Biochemist: The target is the TrbM protein from Acinetobacter, possibly one domain of it: MNKIFLTCLVVVCSSISNAKVETVKLEDCKDNADLLGYVTSIQGICGLHVDQQSKLMQYINQTNRKCIATYGEKSMANATKMGIFSVKAEMDDVGRNSTCARALQDYSEFFDFKR

The starting antibody Fv, with its heavy chain (HC) and light chain (LC) each numbered sequentially, is: VH: QVQLVQSGAEVKKPGSSVKVSCKASGGSSSKYAVGWVRQAPGQGLEWVGSVLVVVGTTNYARKFQGRVTITADKSSNIAYMELTSLRFEDTAVYYCARQPFFRSYLLRQQSGDDKYVWGQGTTVTVSS VL: QSALTQPPSASGSPGQSVTISCTGTYNDIGRYNYVSWYQQHAGKVPKLMIFEVKLRPSGVPDRFSGSKSGNTASLTVSGLQAEDEADYYCSSNVNGYKKIVFGGGTKLTVL

Predicted complex (target, then binder):
Amino acid sequence: MNKIFLTCLVVVCSSISNAKVETVKLEDCKDNADLLGYVTSIQGICGLHVDQQSKLMQYINQTNRKCIATYGEKSMANATKMGIFSVKAEMDDVGRNSTCARALQDYSEFFDFKR
Amino acid sequence: QVQLVQSGAEVKKPGSSVKVSCKASGGSSSKYAVGWVRQAPGQGLEWVGSVLVVVGTTNYARKFQGRVTITADKSSNIAYMELTSLRFEDTAVYYCARQPFFRSYLLRQQSGDDKYVWGQGTTVTVSS
Amino acid sequence: QSALTQPPSASGSPGQSVTISCTGTYNDIGRYNYVSWYQQHAGKVPKLMIFEVKLRPSGVPDRFSGSKSGNTASLTVSGLQAEDEADYYCSSNVNGYKKIVFGGGTKLTVL
């Protein structure tokens, strides 16, 4: 188990003396960056707002902080761009209105997207 | 690559409960859900419910609401399905299956072998 | 009672082609492109043959193909072989994978 940082996650840690930092895999970091790119692009393009207190947004943001601390921002840049471009690719395929409607329908329970 | 390994067979009495585990090894879990599918002897496949592993969000088939609880422990990569108030008709093989929940360009490029993975099945027999 | 309708049986002779249909509603089939097909031999775990309507996992021969038109998905098995005798199930992931619907299965017999 990693002993590099003395950190305690409130959700999983019940004792200050038991603070450990879990190492994230680069693969998981790239997947998280992809999700972050998608969500950011949907908010901008569709005029939607994500609830930063939703479980999935909390996971995305916490993981992003760990990934930046471990690998640096530049390691994940291409995955973030792919997430952004996935929205554009969908818009080119089915149009903006359909892209935004699908995001609301398919992902509102996960991201709590709101108009 | 990714493998799902389930807990062993169970024999239960009517009215009791069963909890089946499903451990994932290899690969990323961040964009995947674990679904539970059952198959009674001589019958087809039936969806029970699903969990989004990293945050614990669940969806249950209407037939099982009130009797099923699906959970996930992301630190261990284990998902669980607990079914209560067991009946004879709950006798089945219970499968866990992982599937992507998210449409992104990066995920679309991944192999189907890594996206759509099934466990070996857990036989649950409800008998007096 | 399955959400997706498949014929209960299908048959063909070796070397022929057989197509198995899978029909649902717009919301279960037509709207999304997450139809999968599973092959199940007796006593075995279902094996993924087709995912996302028409894609084959590695190791699945190209004589297995999938398509969708409107609210009907289809699995075609060409060059039929004895080992293709099995039960075949369609499924669809709907509503962002919040729900999975299955067909009732088709028993494929090789004559």

Structural biologist: All structures here, and all verdicts on whether binding rises, falls or holds, are computed rather than measured.

Biochemist: What happens with glutamate in place of HC Leu52, in CDR-H2?

Structural biologist: That candidate ranks worse than the parent, our best design so far. Leu52 rests against target Phe110, whereas the variant has no reliable binding position. A carboxylate is probably a poor neighbor for that hydrophobic ring.

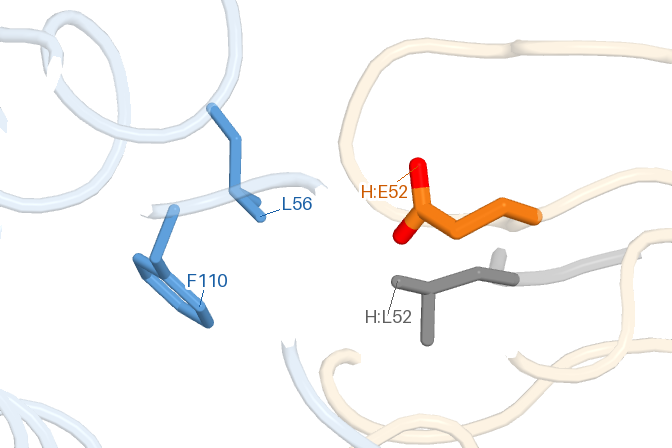
Glutamate in place of HC Leu52 near target Leu56 and Phe110, with the old side chain gray, the new one orange and target residues blue. These views use one predicted model apiece and draw its polar contacts as dashes; a bond that most other predictions lack is treated as absent in the text.

Biochemist: And tyrosine in place of HC Ser104, in CDR-H3?

Structural biologist: It is predicted to destabilize the complex. The serine hydrogen-bonds to target Asp34, and with tyrosine the docking becomes uncertain. A rigid, uncharged ring may suit this acidic patch poorly.

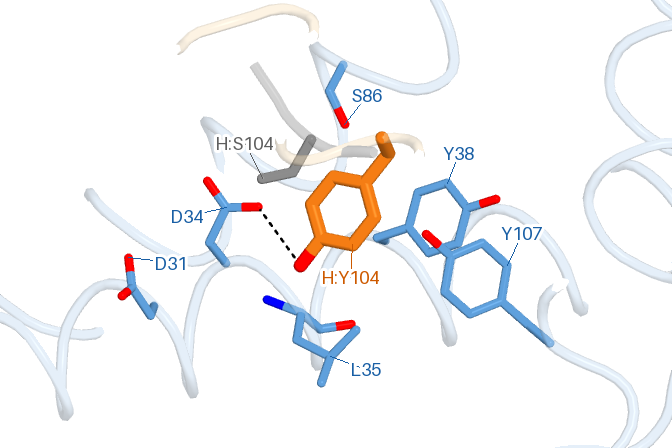
Tyrosine in place of HC Ser104, with target Asp31, Asp34, Leu35 and Tyr38.

Biochemist: What about leucine in place of LC Arg31, in CDR-L1?

Structural biologist: The ranking is about the same, so the parent stays. Arginine touches and hydrogen-bonds to target Gln105; leucine instead lies against target Arg102, with a backbone hydrogen bond. Elsewhere, CDR-H3 gains contacts with target Asp31 and Asp34 but loses one with Leu56. These trades seem to cancel.

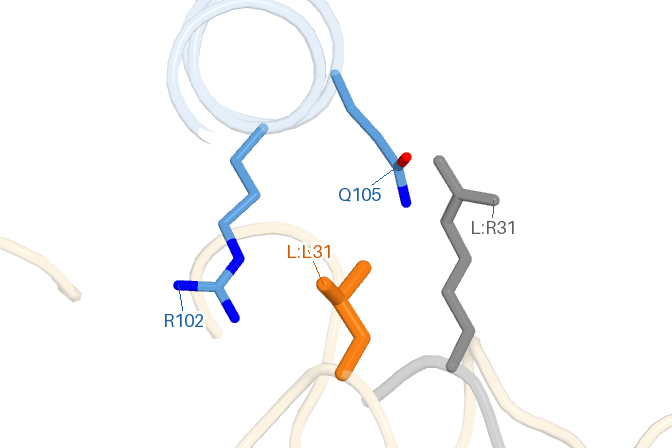
Leucine in place of LC Arg31, with target Arg102 and Gln105.

Biochemist: How does proline in place of LC Gly96, in CDR-L3, fare?

Structural biologist: The predicted effect is negative. Glycine only grazes target Asp106, yet the proline variant cannot be placed with confidence. So faint a contact explains little; the loop may need glycine's backbone freedom.

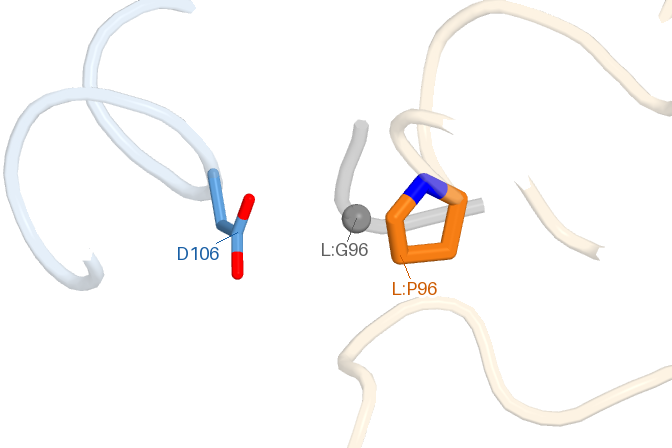
Proline in place of LC Gly96 near target Asp106, with the variant overlaid on the parent's pose.

Biochemist: Suppose we have aspartate in place of HC Val55, in CDR-H2?

Structural biologist: This ranks worse, with no dependable model of the complex. Valine nestles against target Lys55, Leu56 and Tyr59. Although the lysine offers an opposite charge, the patch appears to want nonpolar contact, and burying aspartate would mean stripping away its water.

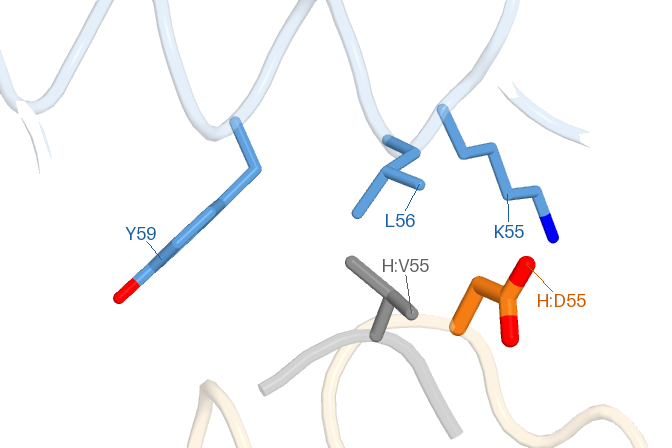
Aspartate in place of HC Val55, with target Lys55, Leu56 and Tyr59.

Biochemist: What does lysine in place of HC Arg103, in CDR-H3, do?

Structural biologist: The predicted effect is neutral, and arginine stays. It forms salt bridges with target Glu90 and Asp106, and both touches and hydrogen-bonds to target Tyr107. Lysine keeps the Glu90 bridge, the Tyr107 contact and the backbone hydrogen bond, though it sits near the like charge of target Arg102. LC Arg31 takes over the bridge to Asp106. Either cation apparently serves.

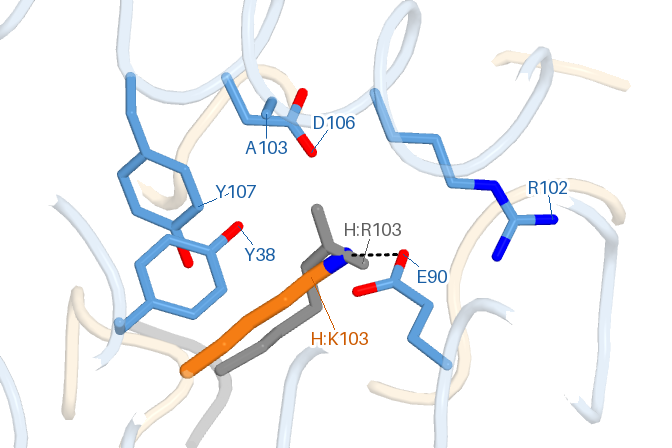
Lysine in place of HC Arg103, with target Glu90, Arg102, Asp106 and Tyr107.

Biochemist: Take serine in place of LC Gly96 together with methionine in place of LC Lys98, both in CDR-L3.

Structural biologist: The pair is predicted to destabilize the complex, and its geometry is left uncertain. Lys98 forms a salt bridge with target Glu109, which neutral methionine cannot do, while serine restricts the backbone beside target Asp106. Either substitution could be responsible.

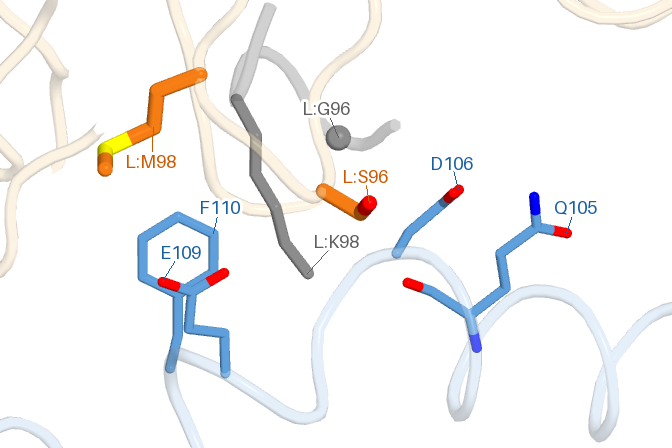
Serine in place of LC Gly96 and methionine in place of LC Lys98, overlaid on the parent's pose near target Asp106 and Glu109.

Biochemist: And lysine in place of HC Gln99, at the start of CDR-H3?

Structural biologist: It ranks better and becomes the parent. Neither side chain contacts the target consistently, so the benefit looks indirect. HC Phe101 gains contact and a backbone hydrogen bond with target Tyr107, and HC Ser104 hydrogen-bonds to target Asp31, while HC Lys31 leaves target Leu35. Lysine may reposition the loop or complement the acidic surface from a distance.

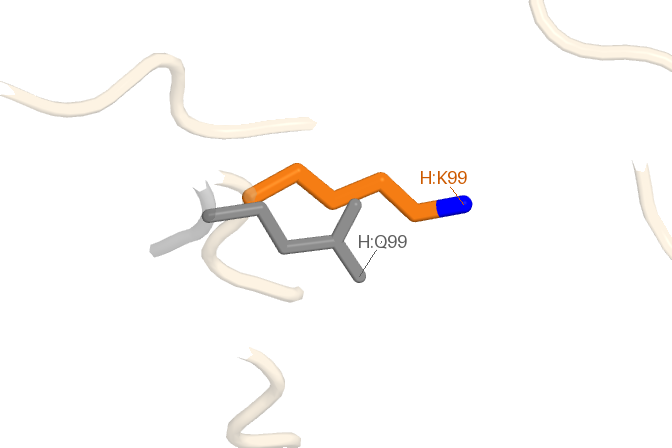
Lysine in place of HC Gln99, with no target residue close enough to be drawn.

Biochemist: With Lys99 carried forward, what about arginine in place of HC Ser104?

Structural biologist: That is predicted to stabilize the complex greatly, giving a new parent. Serine touches target Asp31 and Asp34 and hydrogen-bonds to the former. Arginine forms salt bridges with target Glu27 and Asp31 while lying along Lys30 and Asp34. The binder shifts, bringing HC Phe101 onto target Leu35 and LC Tyr34 onto target Gln105, though HC Tyr105 and LC Tyr32 lose hydrogen bonds. Given the tyrosine result, flexible reach and positive charge probably matter more than bulk.

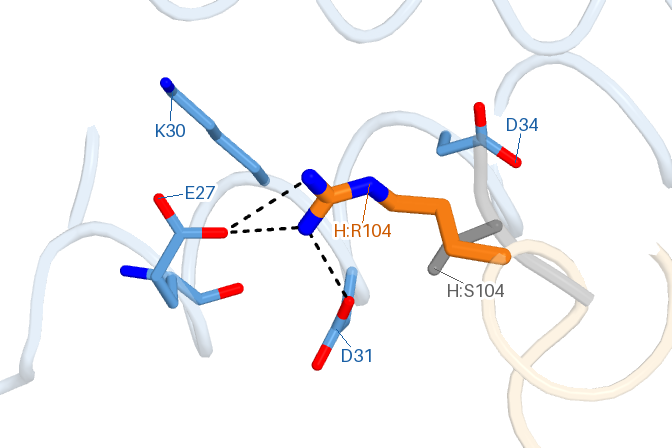
Arginine in place of HC Ser104, with target Glu27, Lys30, Asp31 and Asp34.

Biochemist: Next door, how does phenylalanine in place of HC Arg103 do?

Structural biologist: Far worse than the parent, by the ranking. Arginine now lies against target Tyr38 and Tyr107 and pairs with Glu90. Phenylalanine merely brushes Tyr107 and cannot form the salt bridge. The binder moves, and HC Phe101 trades target Leu35 and Tyr107 for Glu109. Since lysine is tolerated, a long cation seems to be what anchors this position.

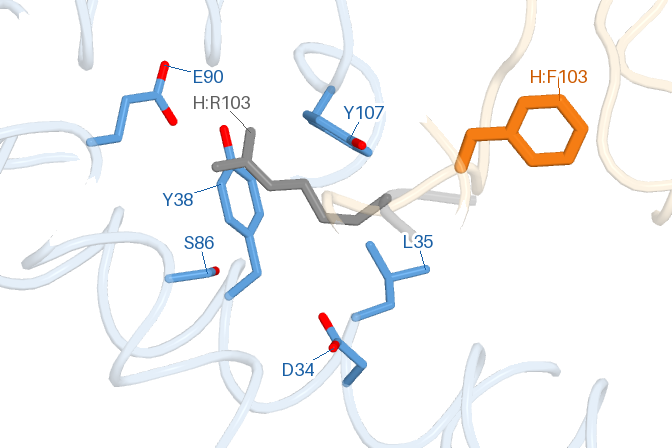
Phenylalanine in place of HC Arg103, with target Tyr38, Glu90 and Tyr107.

Biochemist: What follows from histidine in place of LC Tyr97, in CDR-L3?

Structural biologist: Predicted stability is essentially unchanged, so tyrosine stays. It has no persistent target contact in this parent, whereas histidine hydrogen-bonds to target Glu109. HC Phe102 also reaches target Ile60, and HC Arg108 pairs with target Asp31. These added contacts bring no evident gain, and the structure doesn't say why.

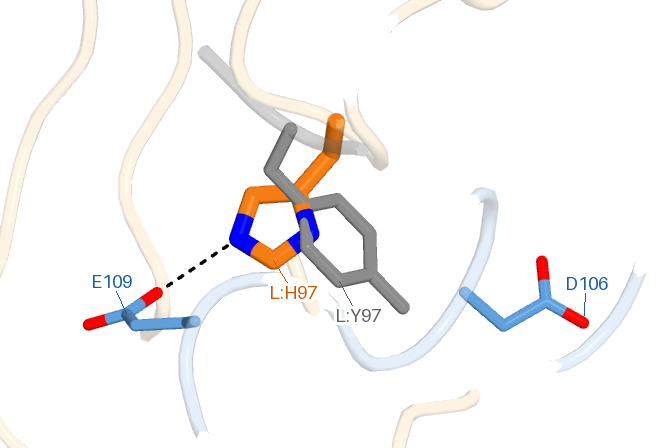
Histidine in place of LC Tyr97, with target Asp106 and Glu109.

Biochemist: Consider histidine in place of HC Arg104, plus arginine in place of LC Tyr97.

Structural biologist: Together they rank worse. His104 hydrogen-bonds to target Asp34 and touches Ser86, but the bridges to Glu27 and Asp31 are gone. Arg97 gains contact with target Asp106 and a hydrogen bond to its backbone. The complex rearranges, and HC Lys31 loses its salt bridges to target Asp28 and Asp31. Losing Arg104 is a plausible cause, since histidine is shorter and mostly neutral, but neither substitution is isolated.

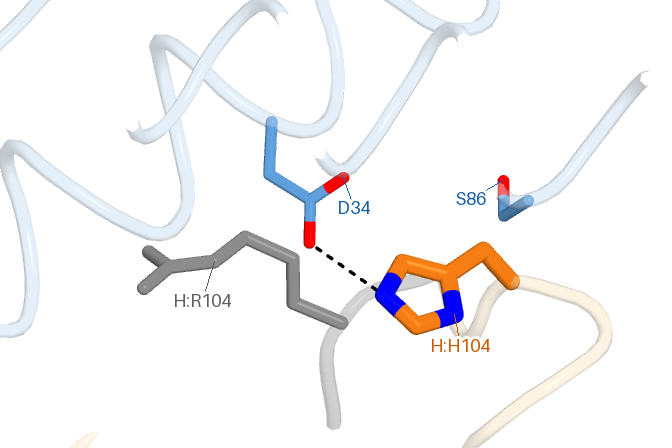
Histidine in place of HC Arg104 near target Asp34 and Ser86, with the parent overlaid on the new pose.

Biochemist: What about aspartate in place of HC Lys99 with tyrosine in place of HC Arg103?

Structural biologist: The predicted effect is strongly negative, and no trustworthy arrangement emerges. In the current parent, Lys99 reaches target Asp106 for a salt bridge, while Arg103 pairs with target Glu90. One substitution reverses a charge and the other removes one, so both may weaken attraction to this acidic face.

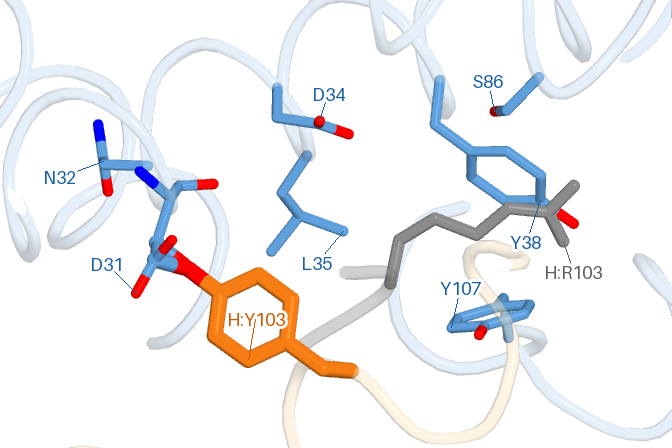
Tyrosine in place of HC Arg103, with target Asp34, Leu35, Tyr38 and Tyr107.

Biochemist: And isoleucine in place of HC Val55, alongside tyrosine in place of LC Asn93, in CDR-L3?

Structural biologist: This candidate is predicted to stabilize the complex, and both substitutions enter the parent. Isoleucine keeps valine's contacts with target Leu56 and Tyr59, and adds contact and a backbone hydrogen bond with target Lys55. Asn93 only skims target Gln105, and Tyr93 makes no lasting contact. HC Lys31 and Tyr105 also settle against target Asp31. A larger aliphatic group may fill the patch better, but Tyr93 could contribute indirectly.

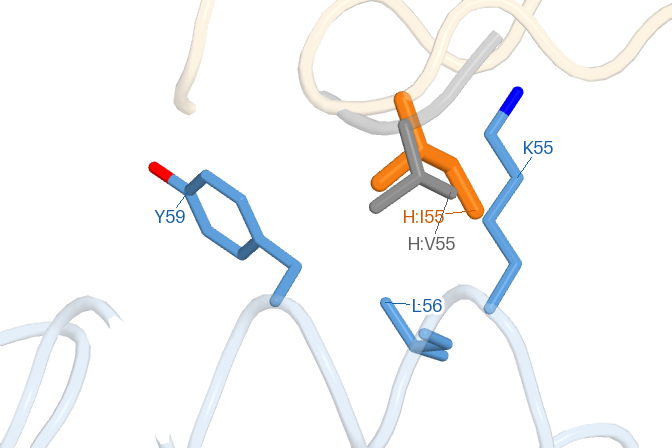
Isoleucine in place of HC Val55, with target Lys55, Leu56 and Tyr59.

Biochemist: How about tryptophan in place of HC Val54, in CDR-H2, with tyrosine in place of HC Lys99?

Structural biologist: That ranks far worse, and the binder finds no convincing placement. Val54 sits against target Tyr59, where tryptophan may be too bulky. Lys99 now only just reaches target Asp106, but tyrosine removes its charge and could disturb the loop. The two effects cannot be separated.

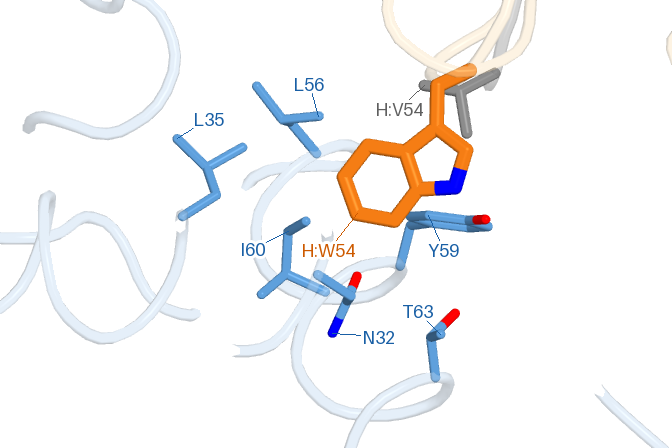
Tryptophan in place of HC Val54, overlaid on the parent's pose near target Leu56, Tyr59 and Ile60.

Biochemist: What of tyrosine in place of HC Phe102, in CDR-H3, and valine in place of LC Tyr32, in CDR-L1?

Structural biologist: They are predicted to destabilize the complex severely. Tyr102 touches target Asp31 and Leu35 just as phenylalanine does, but Val32 keeps only a trace of tyrosine's contact with target Gln105. The binder slides, and HC Lys31 and Arg104 no longer rest against target Asp31. The added hydroxyl, the lost ring or both may be responsible.

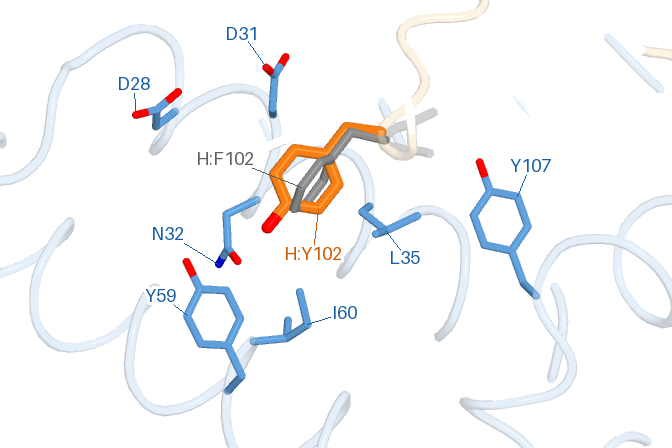
Tyrosine in place of HC Phe102, with target Asp31, Leu35, Tyr59 and Ile60.

Biochemist: And histidine in place of LC Tyr32, with tryptophan in place of LC Asn95, in CDR-L3?

Structural biologist: The predicted effect is negative. Histidine lets go of target Gln105, and tryptophan exchanges asparagine's hydrogen bond to target Ser108 for contact with Leu104. LC Glu52 gains a salt bridge to target Arg102, but LC Tyr34 loses its hydrogen bond to target Asp106. The new contacts apparently fail to compensate, though neither substitution can be singled out.

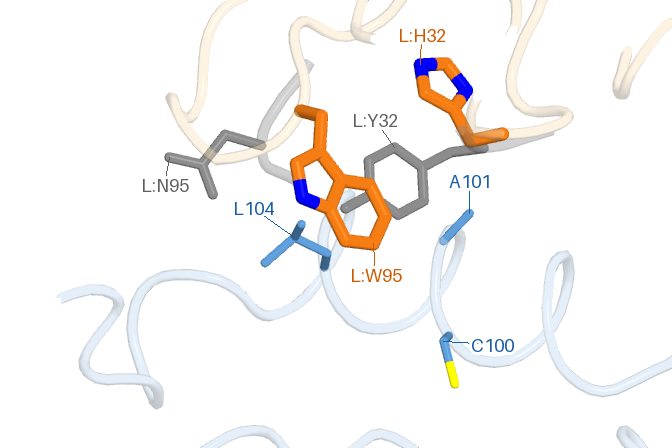
Tryptophan in place of LC Asn95 and histidine in place of LC Tyr32, near target Cys100, Ala101 and Leu104, with the parent overlaid on the new pose.

Biochemist: Which design comes out best overall?

Structural biologist: The one with HC Ile55, Lys99 and Arg104 and LC Tyr93. It ranks far better than the start, and its interface is predicted with confidence. Its sequence is: VH: QVQLVQSGAEVKKPGSSVKVSCKASGGSSSKYAVGWVRQAPGQGLEWVGSVLVVIGTTNYARKFQGRVTITADKSSNIAYMELTSLRFEDTAVYYCARKPFFRRYLLRQQSGDDKYVWGQGTTVTVSS VL: QSALTQPPSASGSPGQSVTISCTGTYNDIGRYNYVSWYQQHAGKVPKLMIFEVKLRPSGVPDRFSGSKSGNTASLTVSGLQAEDEADYYCSSYVNGYKKIVFGGGTKLTVL

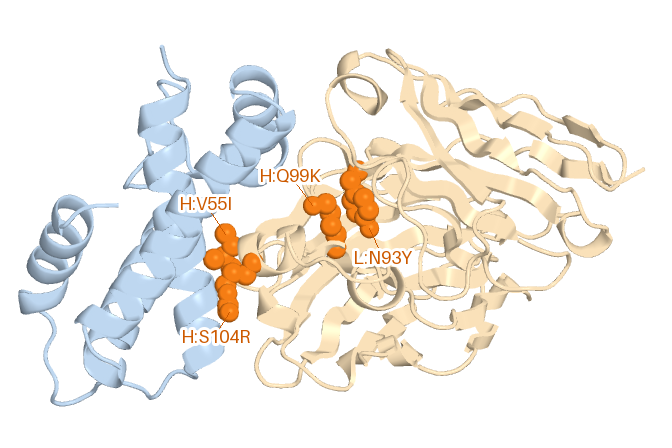
The whole final complex, with the target pale blue, the binder pale orange and side chains that differ from the start as orange spheres.

Biochemist: So what does this target want from a binder?

Structural biologist: The predictions favor long cations facing its acidic helices: HC Arg104 at target Glu27 and Asp31, HC Lys31 at target Asp28 and Asp31, arginine or lysine at HC 103 for target Glu90, and LC Lys98 at target Glu109. HC Lys99 helps even without a steady contact.

They also favor nonpolar side chains between those charges, with HC Phe101 and Phe102 over target Leu35, and HC Val54 and Ile55 against target Tyr59. LC Tyr32, Tyr34, Asn95 and Gly96 hold the target's stretch from Arg102 to Ser108, although the case for keeping Tyr32 and Asn95 rests on paired substitutions.

They argue against acids at HC 52 and 55, aromatic rings at HC 103 and 104, and proline at LC 96. An extra contact alone is no assurance of stronger predicted binding.